Client: This site on the flagellar protein FliL sets a strand beside a helix, mixing greasy side chains with polar groups that need hydrogen bonds once water is displaced. How can a nanobody satisfy both?

The target: MRRFALWSTAVLTLWFSTLVQAAEAPDDLLQYIDLKPSFVLNVQSASGKMRYAKIDAAIKVKTRSAAALVEQHMPYVRNIMVMLLSATPGDKLRSVQGREEVRLEALKRIQDFFKKEENRPVADDLLFTAFVVQ

The starting nanobody: QVQLQESGGGLVQAGGSLRLSCAASGNIYSYNVMGWYRQAPGKEREFVASISRGGSTNYADSVKGRFTISRDNAKNTVYLQMNSLKPEDTAVYYCAVLQLISADIGLYSVYWGQGTQVTVSS

Computed backbone of the complex, before any changes:
């Protein structure tokens, strides 16, 4: 009985050891990191009237290590987004060209932040996945 | 509501100095960033400097080494010390306050001052 139980345990252990190979997934993993929650901006206009925007964004990364760095620095990444979006005129945010210019500027500022902090850009791309401007 | 009062603008010779102040009053949240933006005639409003409540600063490349942002948290007041002023620094300077209202839903409020004119003559 004890010898049979030891053999069964050893076989299961070896089997689990070989199956753990999947837990060593390569660092090269394309994914999108959502910048959750939304950016809900309540911005005072020149007339004193409040204007609203609700924006969802995601960062494209190519590695697990890049994904971890985005998560680690999420508060700073979110602050970059808020500062840029809140300073952008509403008319610019409503146009196709203006939105693309803002997207590229956001990506550049996020990449510049990571170059300073991590010696590499980390972010491969930035996407707006929802964009509502009142 | 938040109200912003800028002061300290004026006319100065190139190479001179000015200090801007902006006092925020009203419903001020504990998580906020105060900053300065400027707008020259015919140009878009551009970032100058910002400072978090914890004292973390950011500067536009065009002003690094010449301008210093600081704040007094007890007074909710931000300052911009502007040294070695150039004619290119001529603009209306706007104070801004960005506040985190609700982290759960990502709600921010942004308020702007009325602006103060800075003119740098050659």
């Amino acid at each position: 009985m004890r010898r049979f139980a030891l053999w069964s345990t050893a076989v299961l252990t070896l089997w689990f050891s070989t199956l753990v190979q999947a837990a060593e997934a390569p660092d090269d993993l394309l994914q999108y990191i959502d910048l959750k929650p939304s950016f809900v901006l309540n911005v005072q206009s020149a007339s004193g009237k409040m204007r609203y925007a609700k924006i969802d964004a995601a960062i494209k990364v190519k590695t697990r290590s890049a994904a971890a760095l985005v998560e680690q620095h999420m508060p700073y990444v979110r602050n970059i987004m808020v500062m840029l979006l809140s300073a952008t005129p509403g008319d610019k945010l409503r146009s196709v060209q203006g939105r693309e210019e803002v997207r590229l500027e956001a990506l550049k500022r996020i990449q510049d932040f990571f170059k300073k902090e991590e010696n590499r850009p980390v972010a491969d791309d930035l996407l707006f996945t929802a964009f509502v401007v009142q | 509501q938040v109200q912003l009062q800028e002061s300290g603008g004026g006319l100065v010779q190139a190479g001179g100095s000015l200090r801007l102040s902006c006092a925020a009053s009203g419903n001020i949240y504990s998580y906020n960033v105060m900053g300065w933006y400027r707008q020259a005639p015919g140009k878009e409003r551009e970032f100058v400097a910002s400072i978090s409540r914890g004292g973390s600063t950011n500067y536009a490349d065009s002003v690094k080494g010449r301008f210093t942002i600081s704040r007094d948290n007890a007074k909710n007041t931000v300052y911009l010390q502007m040294n070695s002023l150039k004619p290119e620094d001529t603009a209306v300077y706007y104070c801004a306050v960005l506040q985190l209202i609700s982290a759960d839903i990502g709600l921010y409020s942004v308020y702007w001052g009325q602006g103060t004119q800075v003119t740098v003559s050659s």

Consultant: The structures and binding changes are all computed by a model, not measured. Numbering runs sequentially along each chain, without an antibody scheme. Let's mark FliL's residues "target"; all others are the binder's. Each variant is built on and compared with the best design so far, the reference.

Client: Thr57 in CDR2 has no steady target contact. Is the variant with aspartate in its place a stronger binder?

Consultant: No, it is predicted to be far weaker, and no reliable bound arrangement emerges. The contacts don't explain why.

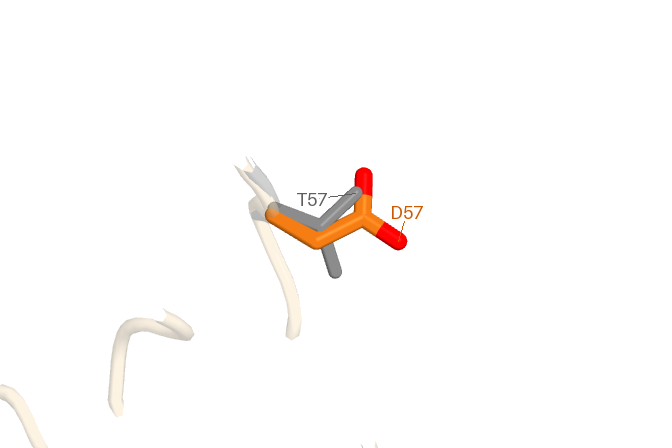
Aspartate in place of Thr57, overlaid on the reference pose, with old side chain gray, new orange and target residues blue, though none is close enough to appear here. These views use one predicted model apiece and draw its polar contacts as dashes; the text counts only contacts that most of the models share.

Client: Take arginine in place of Val33, alanine in place of Gly106 and proline in place of Leu107. Val33 has no steady contact, Gly106 pairs backbones with target Val40, and Leu107 rests against that valine. Would this improve our hit?

Consultant: No, a large predicted setback, with no dependable placement. Proline lacks a backbone NH and may disrupt strand pairing, though either other edit could contribute.

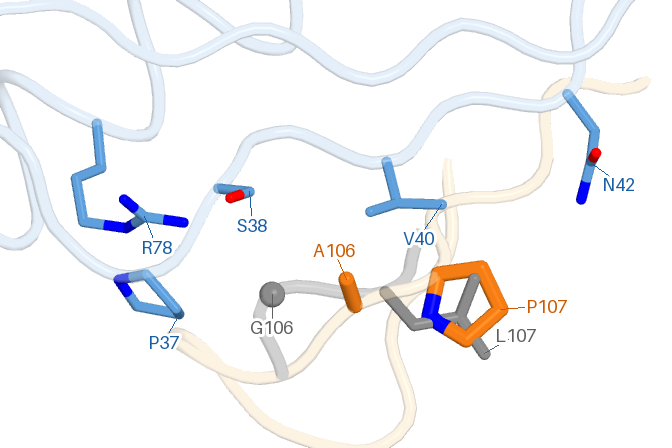
Alanine in place of Gly106 and proline in place of Leu107, near target Val40 and Asn42.

Client: Ser109 only grazes target Asn42. How does tryptophan in place of Ser109 affect recognition?

Consultant: Predicted recognition improves, making this the reference. Trp109 lies against target Asn42, Met50 and Tyr52, its broad ring probably covering surface that serine cannot reach. Val110's backbone also gains a hydrogen bond to target Asn42, while Tyr108 loses its packing against target Leu41.

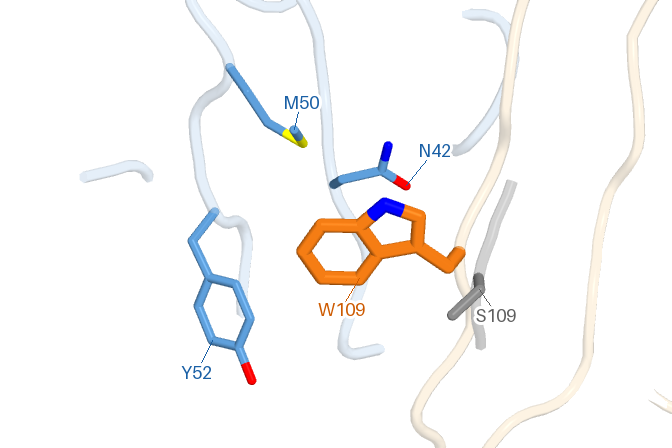
Tryptophan in place of Ser109, with target Asn42, Met50 and Tyr52.

Client: Rate glycine in place of Leu98 with isoleucine in place of Tyr108. Both old residues contact target Val82, and Tyr108 pairs backbones with target Val40.

Consultant: Very harmful, the model suggests, and it cannot settle on a complex. Shrinking both side chains probably strips hydrophobic cover from the target helix.

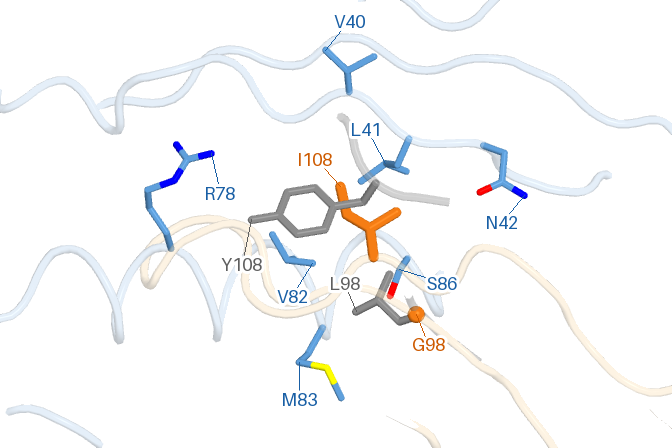
Glycine in place of Leu98 and isoleucine in place of Tyr108, overlaid on the reference pose near target Val40 and Val82.

Client: Is binding better with methionine in place of Leu98, threonine in place of Gly106 and aspartate in place of Tyr108? The old residues meet those same two target valines.

Consultant: Predicted binding is much worse, with no convincing fit. Burying aspartate's charge beside target Val82 may be costly, but that edit isn't isolated.

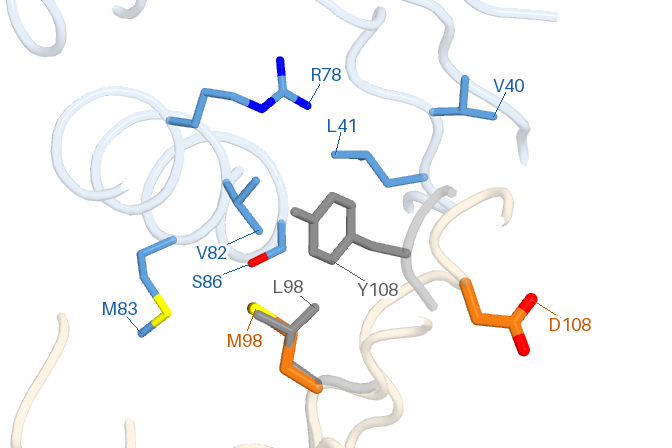
Methionine in place of Leu98 and aspartate in place of Tyr108, overlaid on the reference pose near target Val40 and Val82.

Client: Asn58 has no steady contact, while Val110 touches target Ser86 and bonds through its backbone to target Asn42. Does glycine in place of Asn58, with threonine in place of Val110, give a stronger binder?

Consultant: Yes, stronger in the prediction, and both edits join the reference. Thr110 keeps the backbone bond but loses the serine contact, and Gly58 has no steady partner. The contacts don't account for the gain.

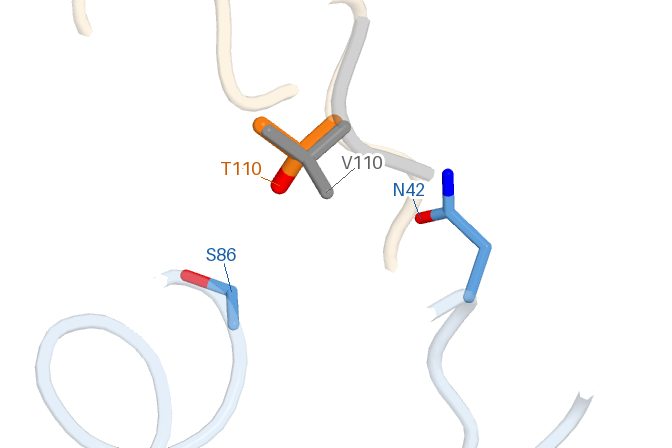
Threonine in place of Val110, with target Asn42 and Ser86.

Client: Consider threonine in place of Ile105, proline in place of Trp109 and alanine in place of Thr110. Ile105 skims target Pro37, Ser38 and Val40; Trp109 covers target Asn42, Met50 and Tyr52; Thr110 bonds to that asparagine. Would switching help?

Consultant: No, a major computed setback, leaving the binder's position uncertain. Proline removes the tryptophan ring and constrains the backbone, a plausible cause among the three.

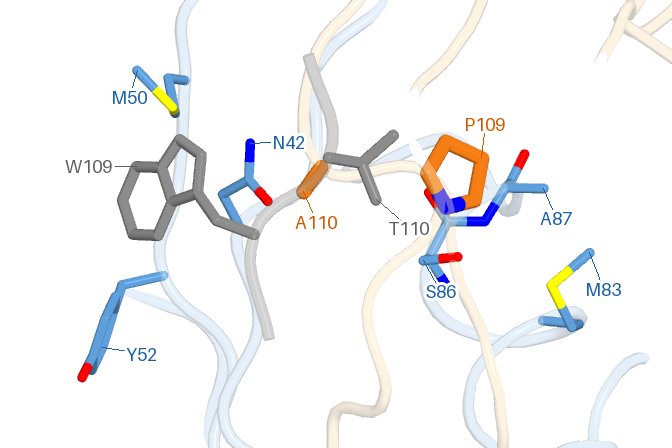
Proline in place of Trp109 and alanine in place of Thr110, overlaid on the reference pose near target Asn42, Met50 and Tyr52.

Client: Tyr31 in CDR1 hydrogen-bonds to target Asn79. What does proline in place of Tyr31 do to recognition?

Consultant: Modelled recognition suffers badly. Pro31 has no steady contact, although Tyr37, Phe47 and Ser50 pick up contacts with target Met83. These apparently cannot offset the lost hydrogen bond or a change in loop shape.

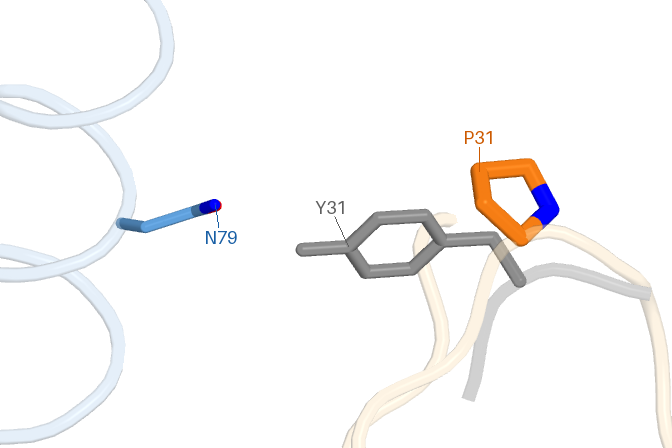
Proline in place of Tyr31, with target Asn79.

Client: Rate isoleucine in place of Val33, threonine in place of Ser50 and phenylalanine in place of Thr110. Val33 now rests on target Met83, Ser50 brushes it, and Thr110's backbone bonds to target Asn42.

Consultant: Beneficial, by the prediction, so this becomes the reference. Phe110 keeps the bond and presses against target Asn42 and Ser86. Ile33 spans target Val82 and Met83, while Thr50 makes only light contact. Arg45 gains a hydrogen bond to target Gln44, and Leu98 shifts from target Val82 to target Leu41. Larger nonpolar side chains probably fill the interface better, though no single edit can take the credit.

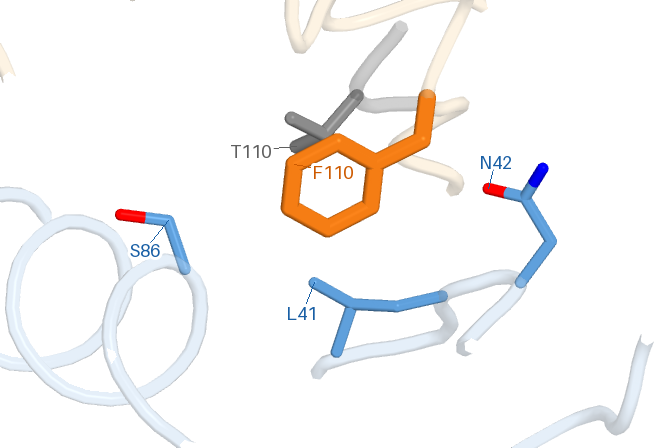
Phenylalanine in place of Thr110, with target Leu41, Asn42 and Ser86.

Client: Thr50 brushes target Met83 and Ser86, and Phe110 covers target Asn42 and Ser86. Is binding better with serine in place of Thr50 and valine in place of Phe110?

Consultant: No, it is computed to be far worse. Val110 retains the backbone bond and serine contact but doesn't pack against target Asn42, and Ser50 grazes only target Met83. Among other shifts, Ile33 loses target Val82 and Tyr37 loses its hydrogen bond to target Ser86. The ring may support the surrounding fit.

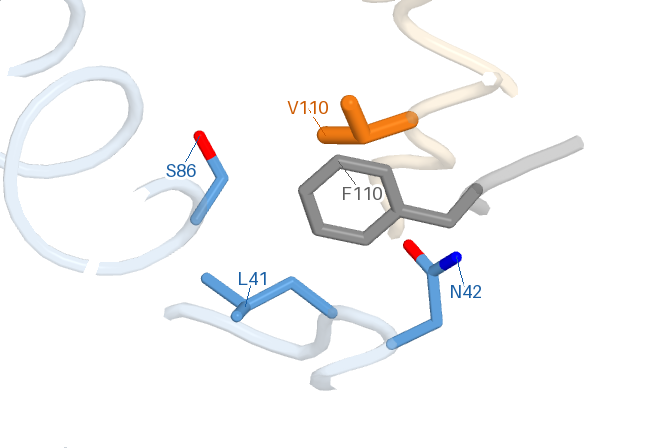
Valine in place of Phe110, with target Leu41, Asn42 and Ser86.

Client: Take glutamate in place of Asp104, alanine in place of Ile105 and aspartate in place of Tyr108. Asp104 and Ile105 graze target Pro37, while Tyr108 sits against target Leu41 and Val82. Is that variant stronger?

Consultant: No, it is expected to be much weaker, and lacks a trustworthy placement. Again, a carboxylate probably suits that greasy patch poorly.

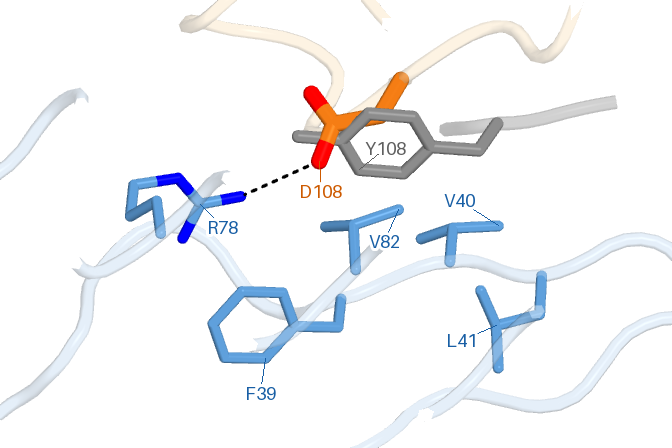
Aspartate in place of Tyr108, near target Leu41, Arg78 and Val82.

Client: Would asparagine in place of Ile105, lysine in place of Gly106 and threonine in place of Phe110 improve our hit? The old residues run along the target from Pro37 to Asn42.

Consultant: No, a severe predicted setback, with no clear binding mode. Threonine at 110 served in an earlier reference, so crowding where lysine replaces glycine may add to the loss of the ring.

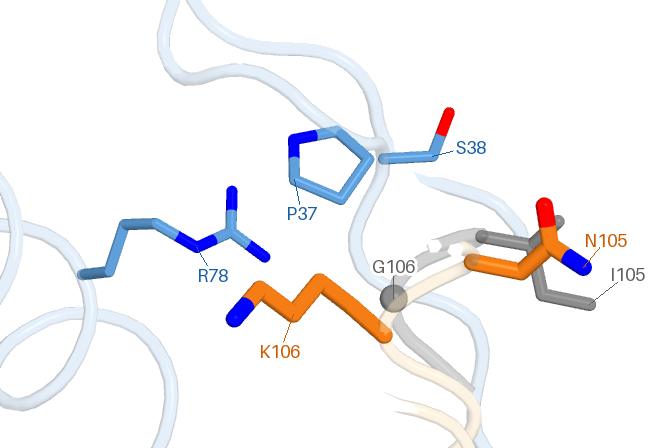
Asparagine in place of Ile105 and lysine in place of Gly106, overlaid on the reference pose near target Pro37, Ser38 and Arg78.

Client: Leu98 contacts target Leu41, Asp104 grazes target Pro37, and Phe110 covers target Asn42 and Ser86. How does recognition respond to tyrosine in place of Leu98, glutamate in place of Asp104 and isoleucine in place of Phe110?

Consultant: It suffers greatly in the model. Tyr98 adds contact with target Ser86 and a hydrogen bond to target Asn42's backbone, Glu104 stays peripheral, and Ile110 loses target Ser86. Extra contacts need not mean a better fit; perhaps these cannot replace Phe110's ring.

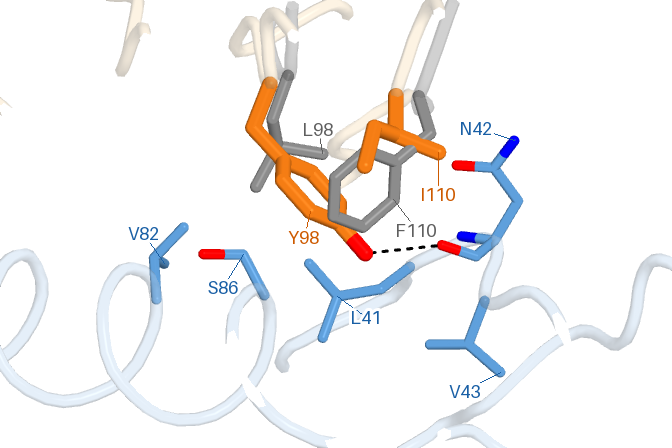
Tyrosine in place of Leu98 and isoleucine in place of Phe110, near target Leu41, Asn42 and Ser86.

Client: Rate glutamate in place of Tyr31, leucine in place of Tyr108 and glycine in place of Phe110. On the target, the old residues meet Asn79, the Leu41 and Val82 patch, and Asn42 with Ser86, respectively.

Consultant: Very harmful, according to the prediction, with no well-defined complex. Removing three rings probably weakens the hold on strand and helix together.

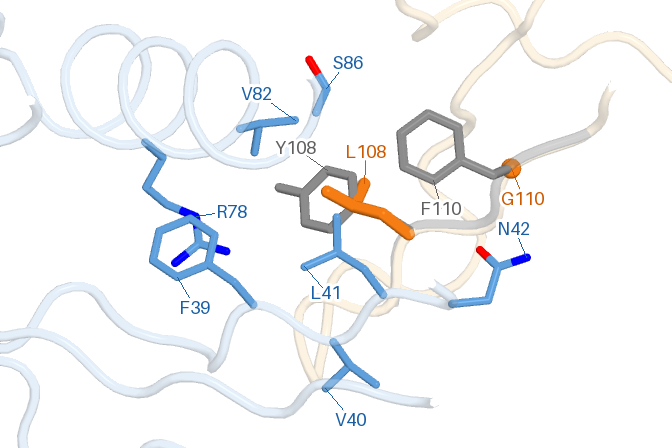
Leucine in place of Tyr108 and glycine in place of Phe110, overlaid on the reference pose near target Leu41, Val82 and Ser86.

Client: Is binding better with tyrosine in place of Leu98, isoleucine in place of Leu107 and phenylalanine in place of Tyr108? Between them, the old residues cover target Val40, Leu41 and Val82.

Consultant: No, predicted binding is far worse, and the placement is unreliable. Bulk at 98, branching at 107 or the missing hydroxyl at 108 could each be responsible.

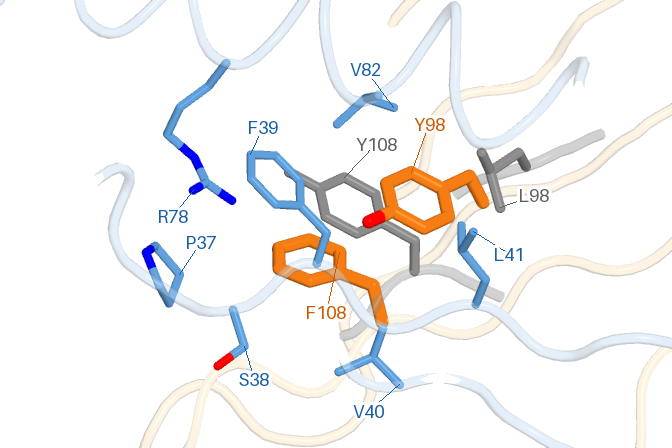
Tyrosine in place of Leu98 and phenylalanine in place of Tyr108, near target Val40, Leu41 and Val82.

Client: Consider lysine in place of Ser56, valine in place of Thr57 and aspartate in place of Ile105. Ser56 and Thr57 brush target Met83, Ser56 also target Asn79, and Ile105 skims target Pro37, Ser38 and Val40. Is this a stronger binder?

Consultant: No, far weaker as modelled. Lys56 grazes target Tyr76, Val57 has no steady contact, and Asp105 keeps the same light touches. Ile33 loses target Val82, and Leu98 and Tyr108 lose target Leu41, suggesting that edits at the rim can loosen the centre.

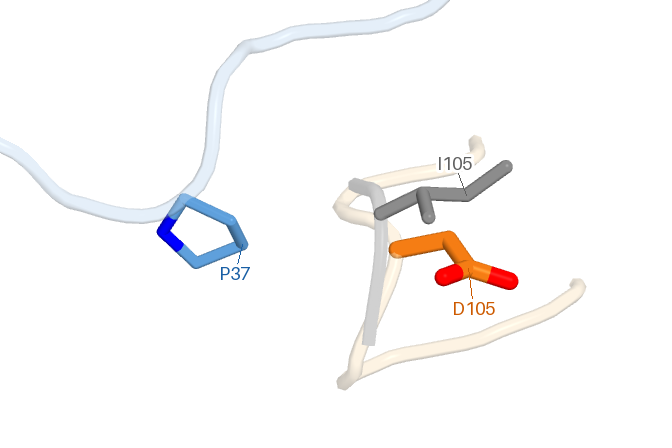
Aspartate in place of Ile105, with target Pro37.

Client: Which design comes out best overall?

Consultant: The one carrying Ile33, Thr50, Gly58, Trp109 and Phe110. It is predicted to bind far better than the start, with a confidently modelled interface.

Its sequence: QVQLQESGGGLVQAGGSLRLSCAASGNIYSYNIMGWYRQAPGKEREFVATISRGGSTGYADSVKGRFTISRDNAKNTVYLQMNSLKPEDTAVYYCAVLQLISADIGLYWFYWGQGTQVTVSS

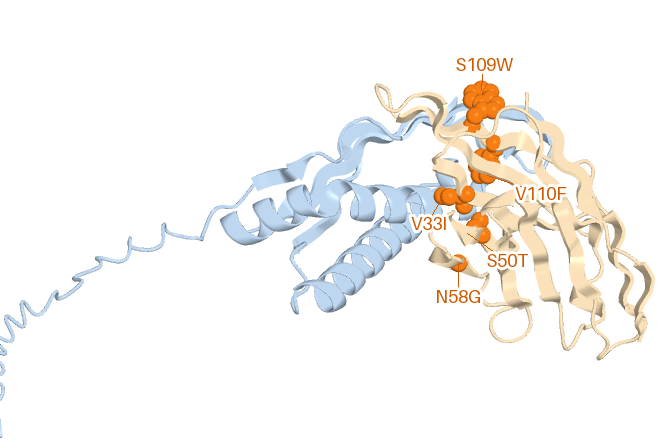
The final complex, target pale blue and binder pale orange, with side chains that differ from the start as orange spheres.

Client: So what does this target want from a binder?

Consultant: The predictions favor a CDR3 lying along the target strand, with Gly106 and Tyr108 pairing backbones with target Val40 and Leu107 resting on it. Leu98 and Tyr108 cover the greasy patch at target Leu41 and Val82. Large rings suit the next positions: tryptophan at 109 over target Asn42, Met50 and Tyr52, the only gain traced to one edit, and probably phenylalanine at 110 against target Asn42 and Ser86. On the helix, they favor Tyr31 hydrogen-bonding to target Asn79 and a nonpolar residue at 33 against target Val82 and Met83.

They disfavor proline at 31 and aspartate at 57. With less certainty, since those edits come in groups, they also argue against proline at 107 or 109, anything larger than glycine at 106, and replacing Leu98, Ile105 or Tyr108.